User: The target is a bacterial HTH hxlR-type domain-containing protein.

Target sequence: MADQYPSRSDCPINYALESFGDKWTLLIIRDLMFNAKQSFGELLTSPEKISTNILTDRLKSLEATGIISREVCADNRSKCVYSLTAKGRDLLPIMLEITQWSARHYKDVSTPAAFLKRLDEDKAGVIRQIKAMWDDQQKP

Starting minibinder: LTRRQRAYQRRMRRAGRRLARALERLLRRKRDPDTRRRIREAIGLARDFAENFDARDPDGGLYVFYIAILLRDLAAA

Here is the predicted structure of the unmutated complex.
């Protein structure tokens, strides 16, 4: 895959497209953000069945653009832990908007109906509460 | 599922069962019909979550966050 390099234009939609505009990158972000995954092996368990080569390339790109960070496991077994950075976590409102858009246009979304209703009623509150949960995870 | 994911799934299912029991206790103390209806809905969701949460489900994480949001709403009330 192409390395990160000067963008084709200064359009903010183009910046987003170059960052996560393929079939796989948002699914990786979904798994890191919502599904408690952190290792290469866990990310491979995606139901969309991402290949090892694609996953490797997308993780490299996400790290280079500052959306994720990579940490070595505490016991020094060379096992990487991947997590979202602050820049990556800023994608939360976007991920929720995509979820809502999909629910409006596809009747068979698997997302719980009660959660979709809560998003319609108070998306800002949902975002604040998820961010608060992330902050609590950072505390000893 | 990895070992870590299986442990996570067990923890989340257990948390759902504890939430349902806590909500049942709360329901006994509340009189307002709208509040009681919302608590009953939350009990149903907590029981479904405890029974059916699967760490492989790509929507499972959104369900975890929704359950946690309900807990925070009730604690603040």
């Amino acid at each position: 895959m192409a390395d990160q390099y000067p963008s084709r234009s200064d359009c903010p939609i183009n910046y987003a497209l170059e960052s996560f505009g393929d079939k796989w990158t948002l699914l990786i972000i979904r798994d890191l953000m919502f599904n408690a995954k952190q290792s290469f092996g866990e990310l491979l368990t995606s139901p969309e069945k991402i290949s090892t080569n694609i996953l490797t390339d997308r993780l490299k790109s996400l790290e280079a653009t500052g959306i994720i960070s990579r940490e070595v496991c505490a016991d020094n077994r060379s096992k990487c832990v991947y997590s979202l950075t602050a820049k990556g976590r800023d994608l939360l409102p976007i991920m929720l908007e995509i979820t809502q858009w999909s629910a409006r246009h596809y009747k068979d979304v698997s997302t719980p109906a009660a959660f979709l209703k809560r998003l319609d009623e108070d998306k800002a509150g949902v975002i604040r509460q998820i961010k608060a949960m992330w902050d609590d995870q950072q505390k000893p | 599922l990895t070992r870590r994911q299986r442990a996570y799934q067990r923890r989340m299912r257990r948390a759902g069962r504890r939430l349902a029991r806590a909500l049942e206790r709360l329901l006994r103390r509340k009189r307002d019909p709208d509040t009681r209806r919302r608590i009953r809905e939350a009990i149903g969701l907590a029981r479904d979550f405890a029974e059916n949460f699967d760490a492989r489900d790509p929507d499972g994480g959104l369900y975890v966050f929704y359950i946690a949001i309900l807990l925070r709403d009730l604690a603040a009330a």

All structures and binding effects here are computed predictions, not measurements.

Is the binder variant with R4H and Y8W worse at binding than the starting design?

Model: Yes, it is predicted to be worse. The binder's Arg4, in helix 1, forms a salt bridge with target Glu42 and hydrogen bonds to Gln38 and the Ala36 backbone, while binder Tyr8 rests against that alanine. The variant has no reliable pose, and neither substitution can be blamed alone. The start remains the baseline.

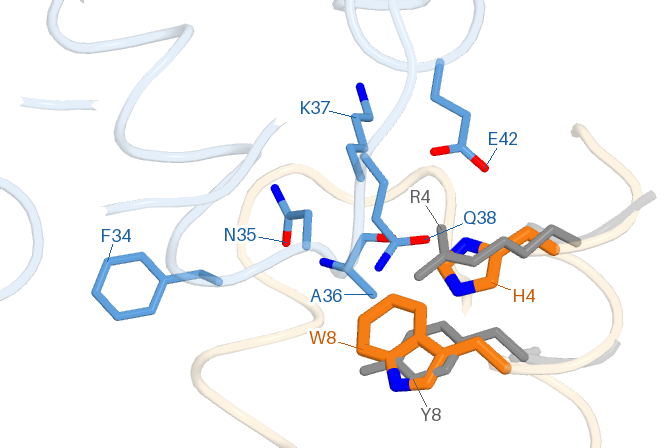
R4H and Y8W near target Ala36, Gln38 and Glu42, with old side chains gray, new ones orange and target residues blue. These views use one predicted model apiece and draw its polar contacts as dashes; the text counts only contacts that most of the models share.

User: Does L1M enhance binding to the target?

Model: No, predicted binding is essentially unaltered. Neither leucine nor methionine keeps a lasting contact with the target from the binder's N-terminal loop, which probably explains the tie. The baseline stays.

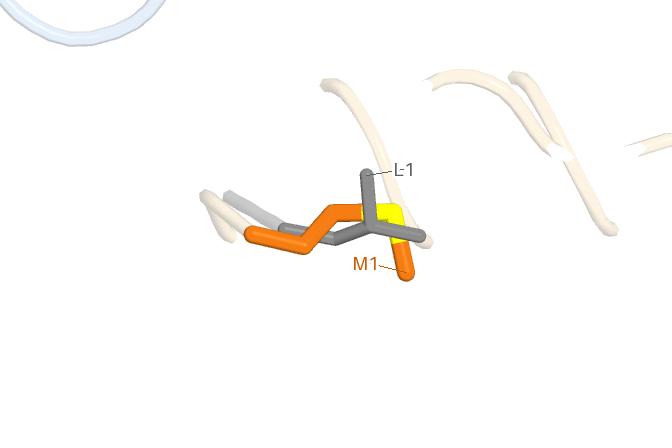
L1M, with no target residue close enough to be drawn.

User: How would you tag T2H: better, worse or tie?

Model: A predicted tie, so it is not kept. The binder's Thr2 hydrogen bonds to target Glu42. Histidine still touches that glutamate but bonds to the neighboring Gly41 backbone instead, and binder Gln5 loses its hydrogen bond to target Thr45.

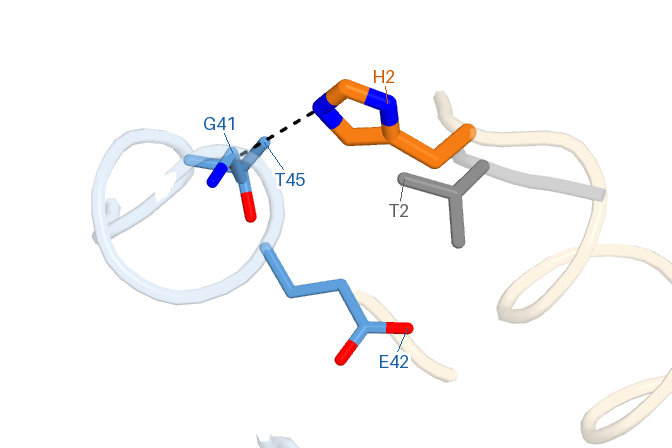
T2H beside target Gly41, Glu42 and Thr45.

User: Suppose someone swaps in T2Y. Would that be an upgrade?

Model: No, more of a wash in the predictions. Tyrosine lies against target Gly41, Glu42 and Thr45 without threonine's hydrogen bond. Binder Gln5 and Asp59 also lose their bonds to target Thr45 and Thr111, respectively. Broader packing may offset the lost polar contacts, and the baseline keeps Thr2.

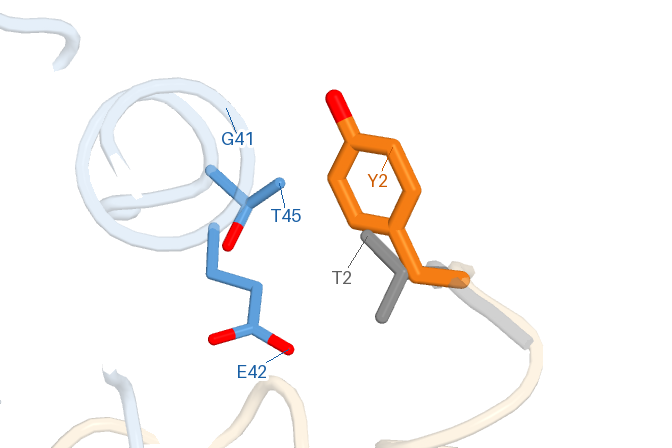
T2Y beside target Gly41, Glu42 and Thr45.

User: Is F65H worse at binding than the baseline?

Model: Yes, it is modelled as worse. The binder's Phe65, in helix 3, sits against a hydrophobic patch formed by target Phe34, Ile130 and Met133. The variant cannot be placed with confidence, but burying a polar imidazole among those side chains is probably costly.

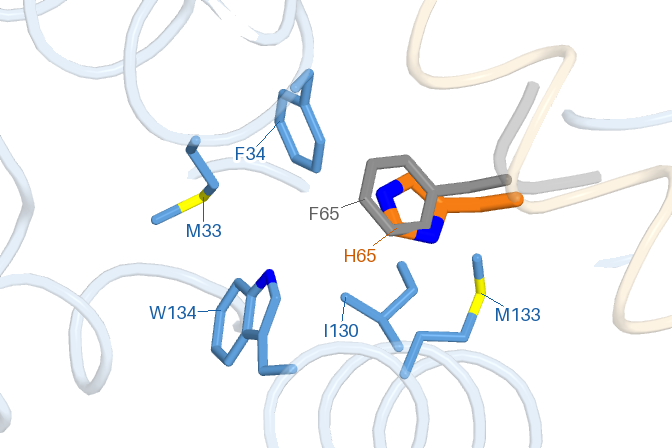
F65H with target Phe34, Ile130 and Met133.

User: Does Y8L enhance binding?

Model: No, it sharply reduces predicted binding. Binder Tyr8 covers target Ala36, and with leucine no dependable pose emerges. Leucine lacks tyrosine's reach and hydroxyl, though the alanine contact alone hardly explains so large a drop.

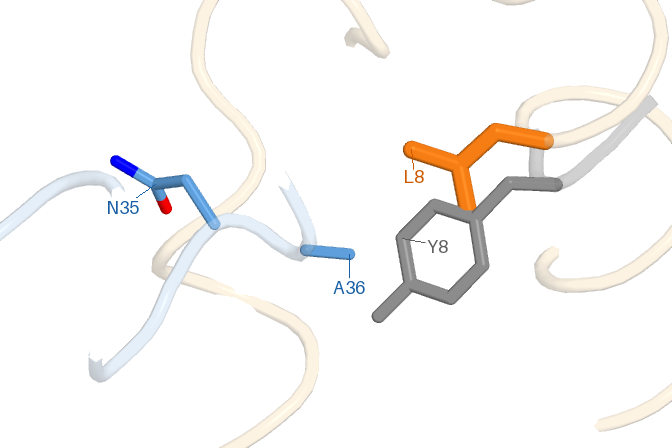
Y8L laid onto the earlier design's pose, near target Asn35 and Ala36.

User: Which tag fits Y63G: better, worse or tie?

Model: Better, by a large predicted margin, so this becomes the baseline. The binder's Tyr63, in helix 3, presses on target Pro112, which glycine only grazes. Elsewhere, binder Tyr8 gains a hydrogen bond to the target's Asn35 backbone and contact with Lys37, while binder Arg4 trades its bonds to target Ala36 and Gln38 for contact with Gly41. Glycine usually destabilizes a helix, so the gain suggests that the bulky ring hinders the binder's seating.

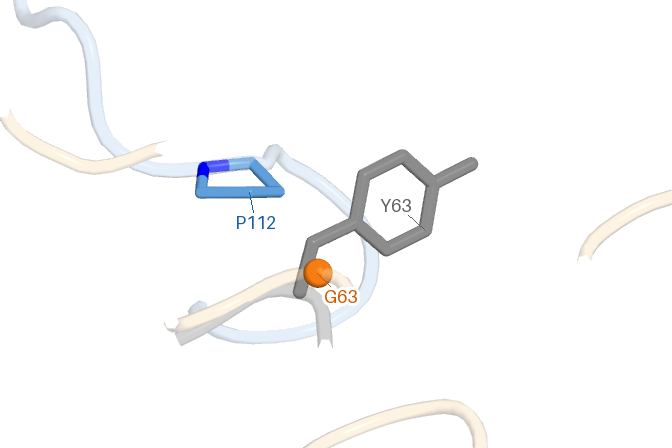
Y63G next to target Pro112.

User: Would swapping D59L into this new baseline be an upgrade?

Model: No, a steep predicted downgrade. The binder's Asp59, in the loop before helix 3, hydrogen bonds to target Ser110 and to both the side chain and backbone of Thr111. Leucine's side chain can make none of these bonds, which may be why the variant has no convincing pose.

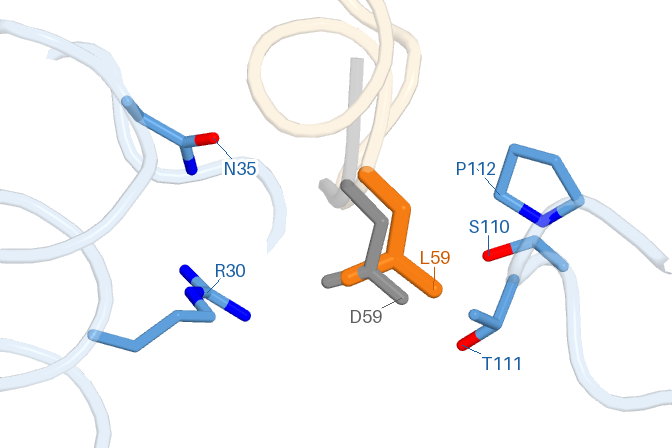
D59L by target Ser110, Thr111 and Pro112.

User: Is L62F worse at binding than the baseline?

Model: Yes, the prediction is worse. Binder Leu62 nestles among target Phe34, Pro112 and Phe115. Phenylalanine keeps both aromatic neighbors and adds a backbone hydrogen bond to target Asn35, but loses Pro112. Binder Pro58 also leaves target Ser110, although binder Ile69 gains target Ile130. The larger ring seems to disturb the fit along the target's loop.

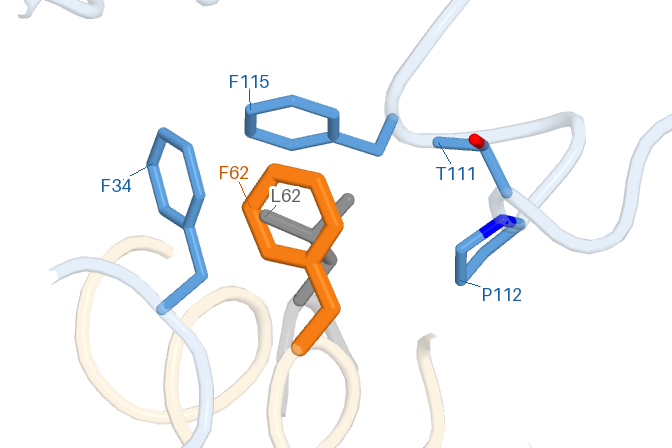
L62F among target Phe34, Pro112 and Phe115.

User: Does Y66A enhance binding?

Model: No, computed binding falls heavily. The binder's Tyr66 lies across target Ala114 and Phe115, and the alanine variant has no trustworthy pose. A methyl group is probably too small to cover this nonpolar stretch of helix.

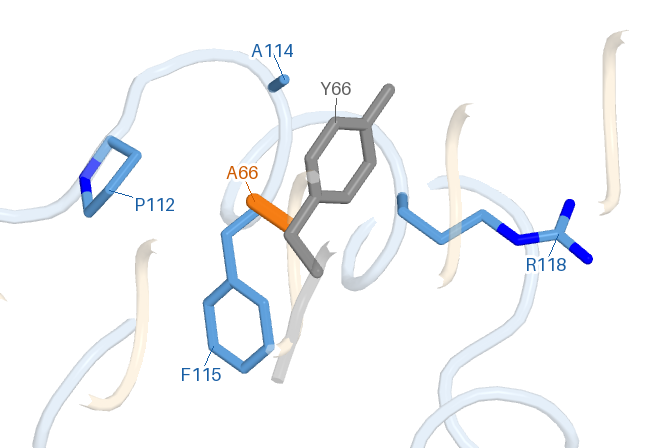
Y66A facing target Ala114, Phe115 and Arg118.

User: Tag L70D as better, worse or tie.

Model: Worse, and by a wide margin in the predictions. Binder Leu70 only brushes target Arg118, whereas aspartate forms a salt bridge with it, and binder Tyr8 gains contact with target Glu42. These contacts do not explain the loss. Aspartate's low helix propensity, or repulsion from the binder's nearby Asp73, might outweigh the new bridge.

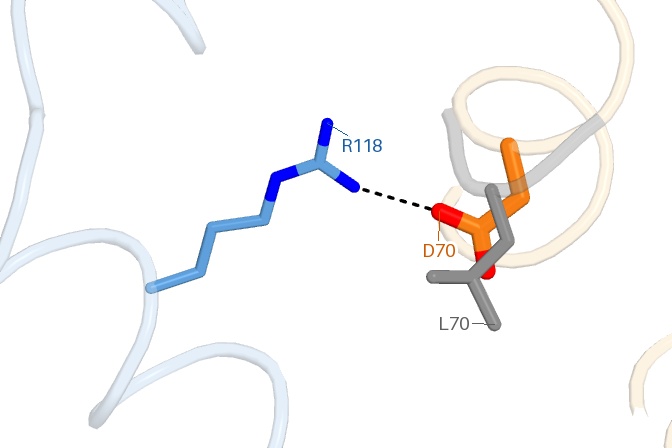
L70D opposite target Arg118.

User: Suppose M12Q and D59Y go in together. Is that an upgrade?

Model: No, a major downgrade is predicted. Binder Met12 skims target Asn35 and Ala36, while binder Asp59 bonds to target Ser110 and Thr111. The variant's placement is uncertain. Losing the aspartate's hydrogen bonds would fit the D59L result, but this trial does not separate the substitutions.

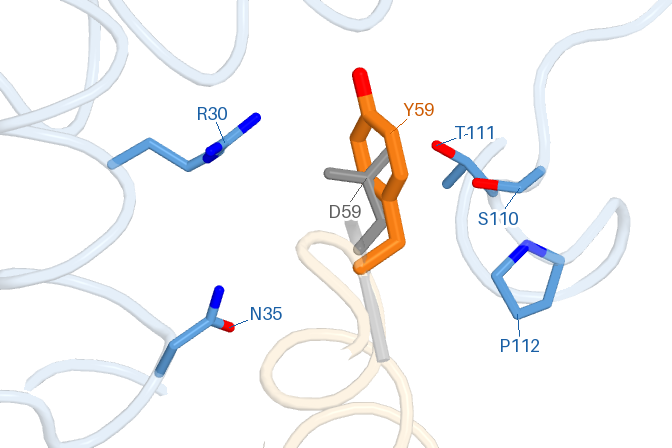
D59Y by target Ser110, Thr111 and Pro112.

User: Is G61S worse at binding than the baseline?

Model: Yes, far worse as modelled. The binder's Gly61 hydrogen bonds through its backbone to target Asn35. Serine also bonds to that asparagine and presses against it, while binder Pro58 loses target Ser110. The contacts say little about so large a penalty, but even a small side chain may crowd this close approach.

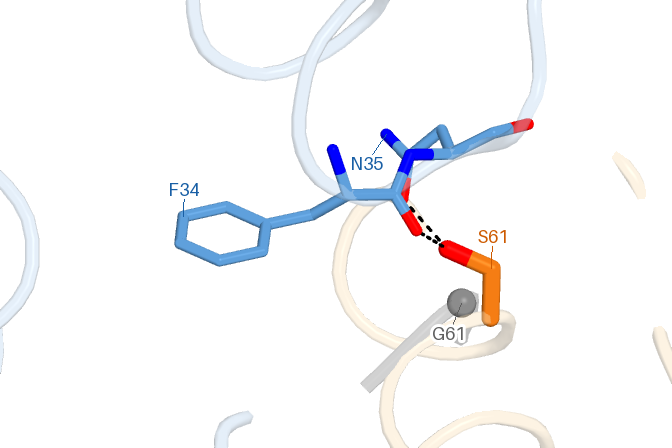
G61S beside target Phe34 and Asn35.

User: Do R11K and A68L together enhance binding?

Model: No, they greatly reduce predicted binding. Binder Arg11 bonds to the target's Ala36 backbone and forms a salt bridge with Glu42, while lysine here holds neither. Binder position 68 touches target Met133 as either alanine or leucine. Helix 1 contacts also shift: binder Arg4 regains its bonds to target Ala36 and Gln38, but binder Tyr8 loses its bond to target Asn35. Either the shorter lysine or the bulkier leucine could be responsible.

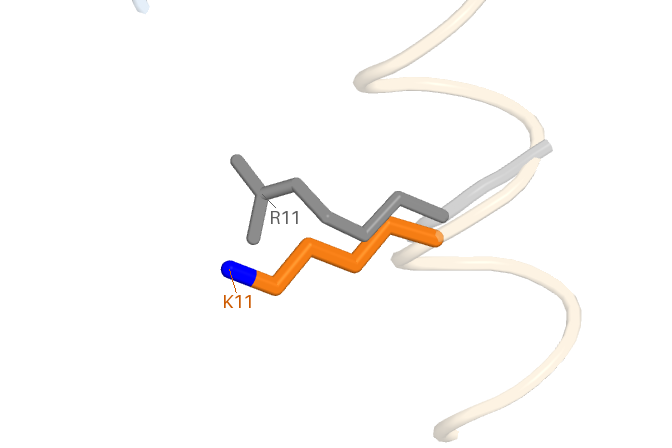
R11K with the old binder laid onto the new pose and no target residue close enough to be drawn.

User: Is Y66W better, worse or a tie?

Model: Worse, according to the predictions. Tryptophan keeps the tyrosine's contact with target Phe115 but exchanges Ala114 for Arg118. Together with Y66A, this suggests that tyrosine's size and shape suit the site, with extra bulk tolerated better than losing the ring.

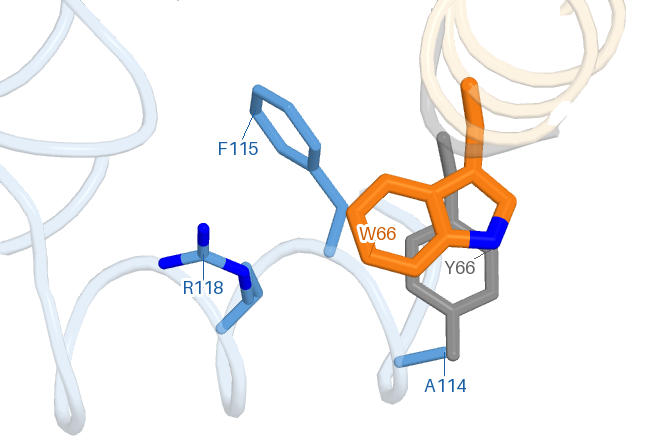
Y66W facing target Ala114, Phe115 and Arg118.

User: Suppose someone swaps in F65I. Would that be an upgrade?

Model: Yes, a predicted upgrade, and it joins Y63G in the baseline. Isoleucine retains target Phe34 and Ile130 while giving up Met133, and binder Arg72 gains contact with target Gln129. Since histidine fares worse here, the patch appears to want a nonpolar side chain, with a compact, branched one fitting better than a ring.

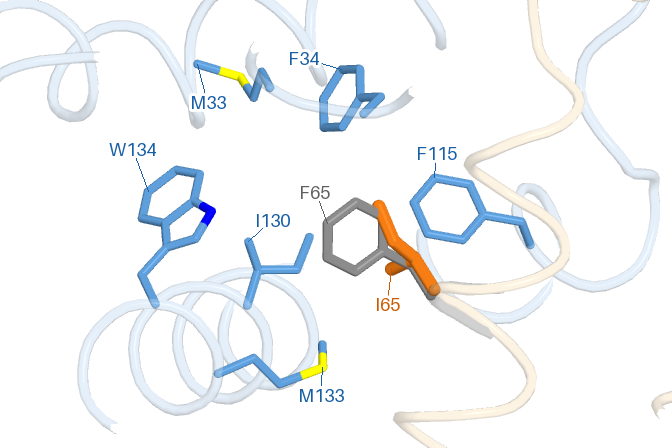
F65I with target Phe34, Ile130 and Met133.

User: Is I69V worse at binding than that baseline?

Model: Yes, it is expected to be much worse. Binder Ile69 rests on target Gln129 and Met133, whereas valine touches Gln129 and Ile130. The binder's loop also loses contacts, Pro58 with target Ser110 and Asp59 with the side chain of target Thr111. Removing just one carbon may shift helix 3 enough to loosen that loop.

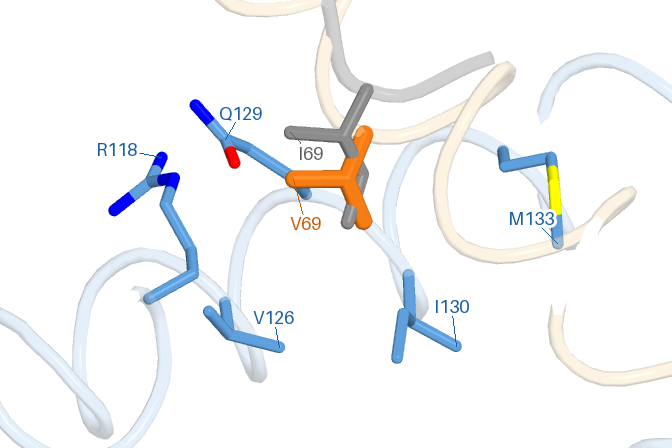
I69V near target Gln129, Ile130 and Met133.

User: Do R11K and V64L together enhance binding?

Model: Yes, they enhance predicted binding, and both are kept. This time binder Lys11 preserves arginine's bond to the target's Ala36 backbone and its salt bridge with Glu42. Neither valine nor leucine at binder position 64 holds a target contact, while binder Arg72 gains one with target Ala132. Leucine might stabilize helix 3, but the contacts do not clearly explain the gain, and neither substitution earns the credit alone.

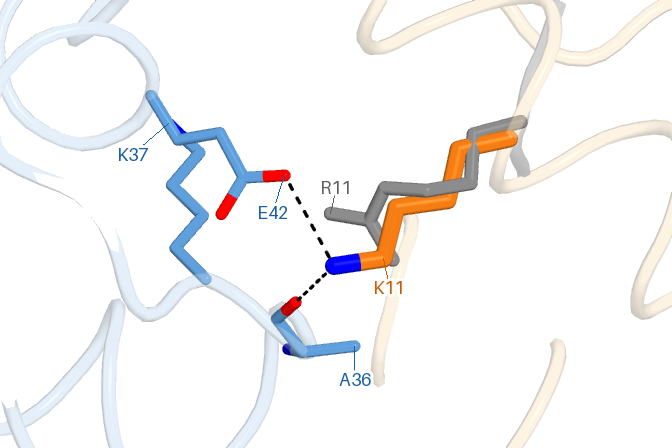
R11K near target Ala36, Lys37 and Glu42.

User: Which design is best overall, and what does this target want from a binder?

Model: The best carries R11K, Y63G, V64L and F65I. It is predicted to bind far better than the start, with a confidently modelled interface.

Its sequence: LTRRQRAYQRKMRRAGRRLARALERLLRRKRDPDTRRRIREAIGLARDFAENFDARDPDGGLGLIYIAILLRDLAAA

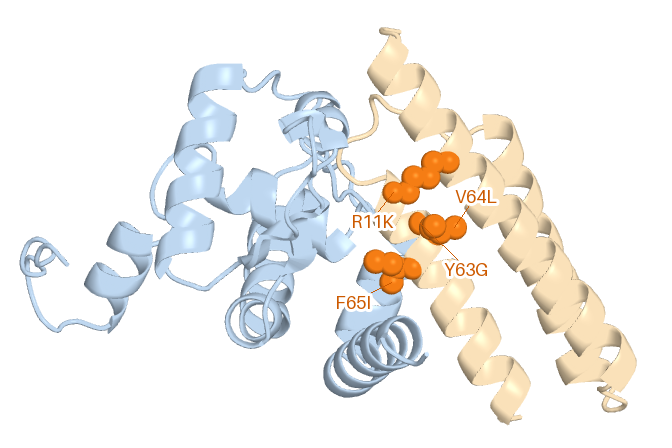
The final complex, with the target pale blue, the binder pale orange and side chains that differ from the start as orange spheres.

The predictions favor a closely sized hydrophobic face on binder helix 3. Leu62, Ile65, Tyr66 and Ile69 cover the target's surface around Phe34, Phe115, Ile130 and Met133, with glycine preferred at binder positions 61 and 63.

They also favor polar anchors around that face: binder Asp59 bonded to target Ser110 and Thr111, binder Tyr8 reaching the target's Asn35 backbone, and a positive charge at binder position 11 for target Glu42. Binder Arg72 and Asp73 pair with target Asp136 and Arg118, though no trial tests them.

The changes to avoid in the binder, as predicted, are extra bulk at 61, 62 or 63, histidine at 65, alanine or tryptophan at 66, a shorter side chain at 69, aspartate at 70, and leucine in place of the hydrogen-bonding residues at 8 and 59.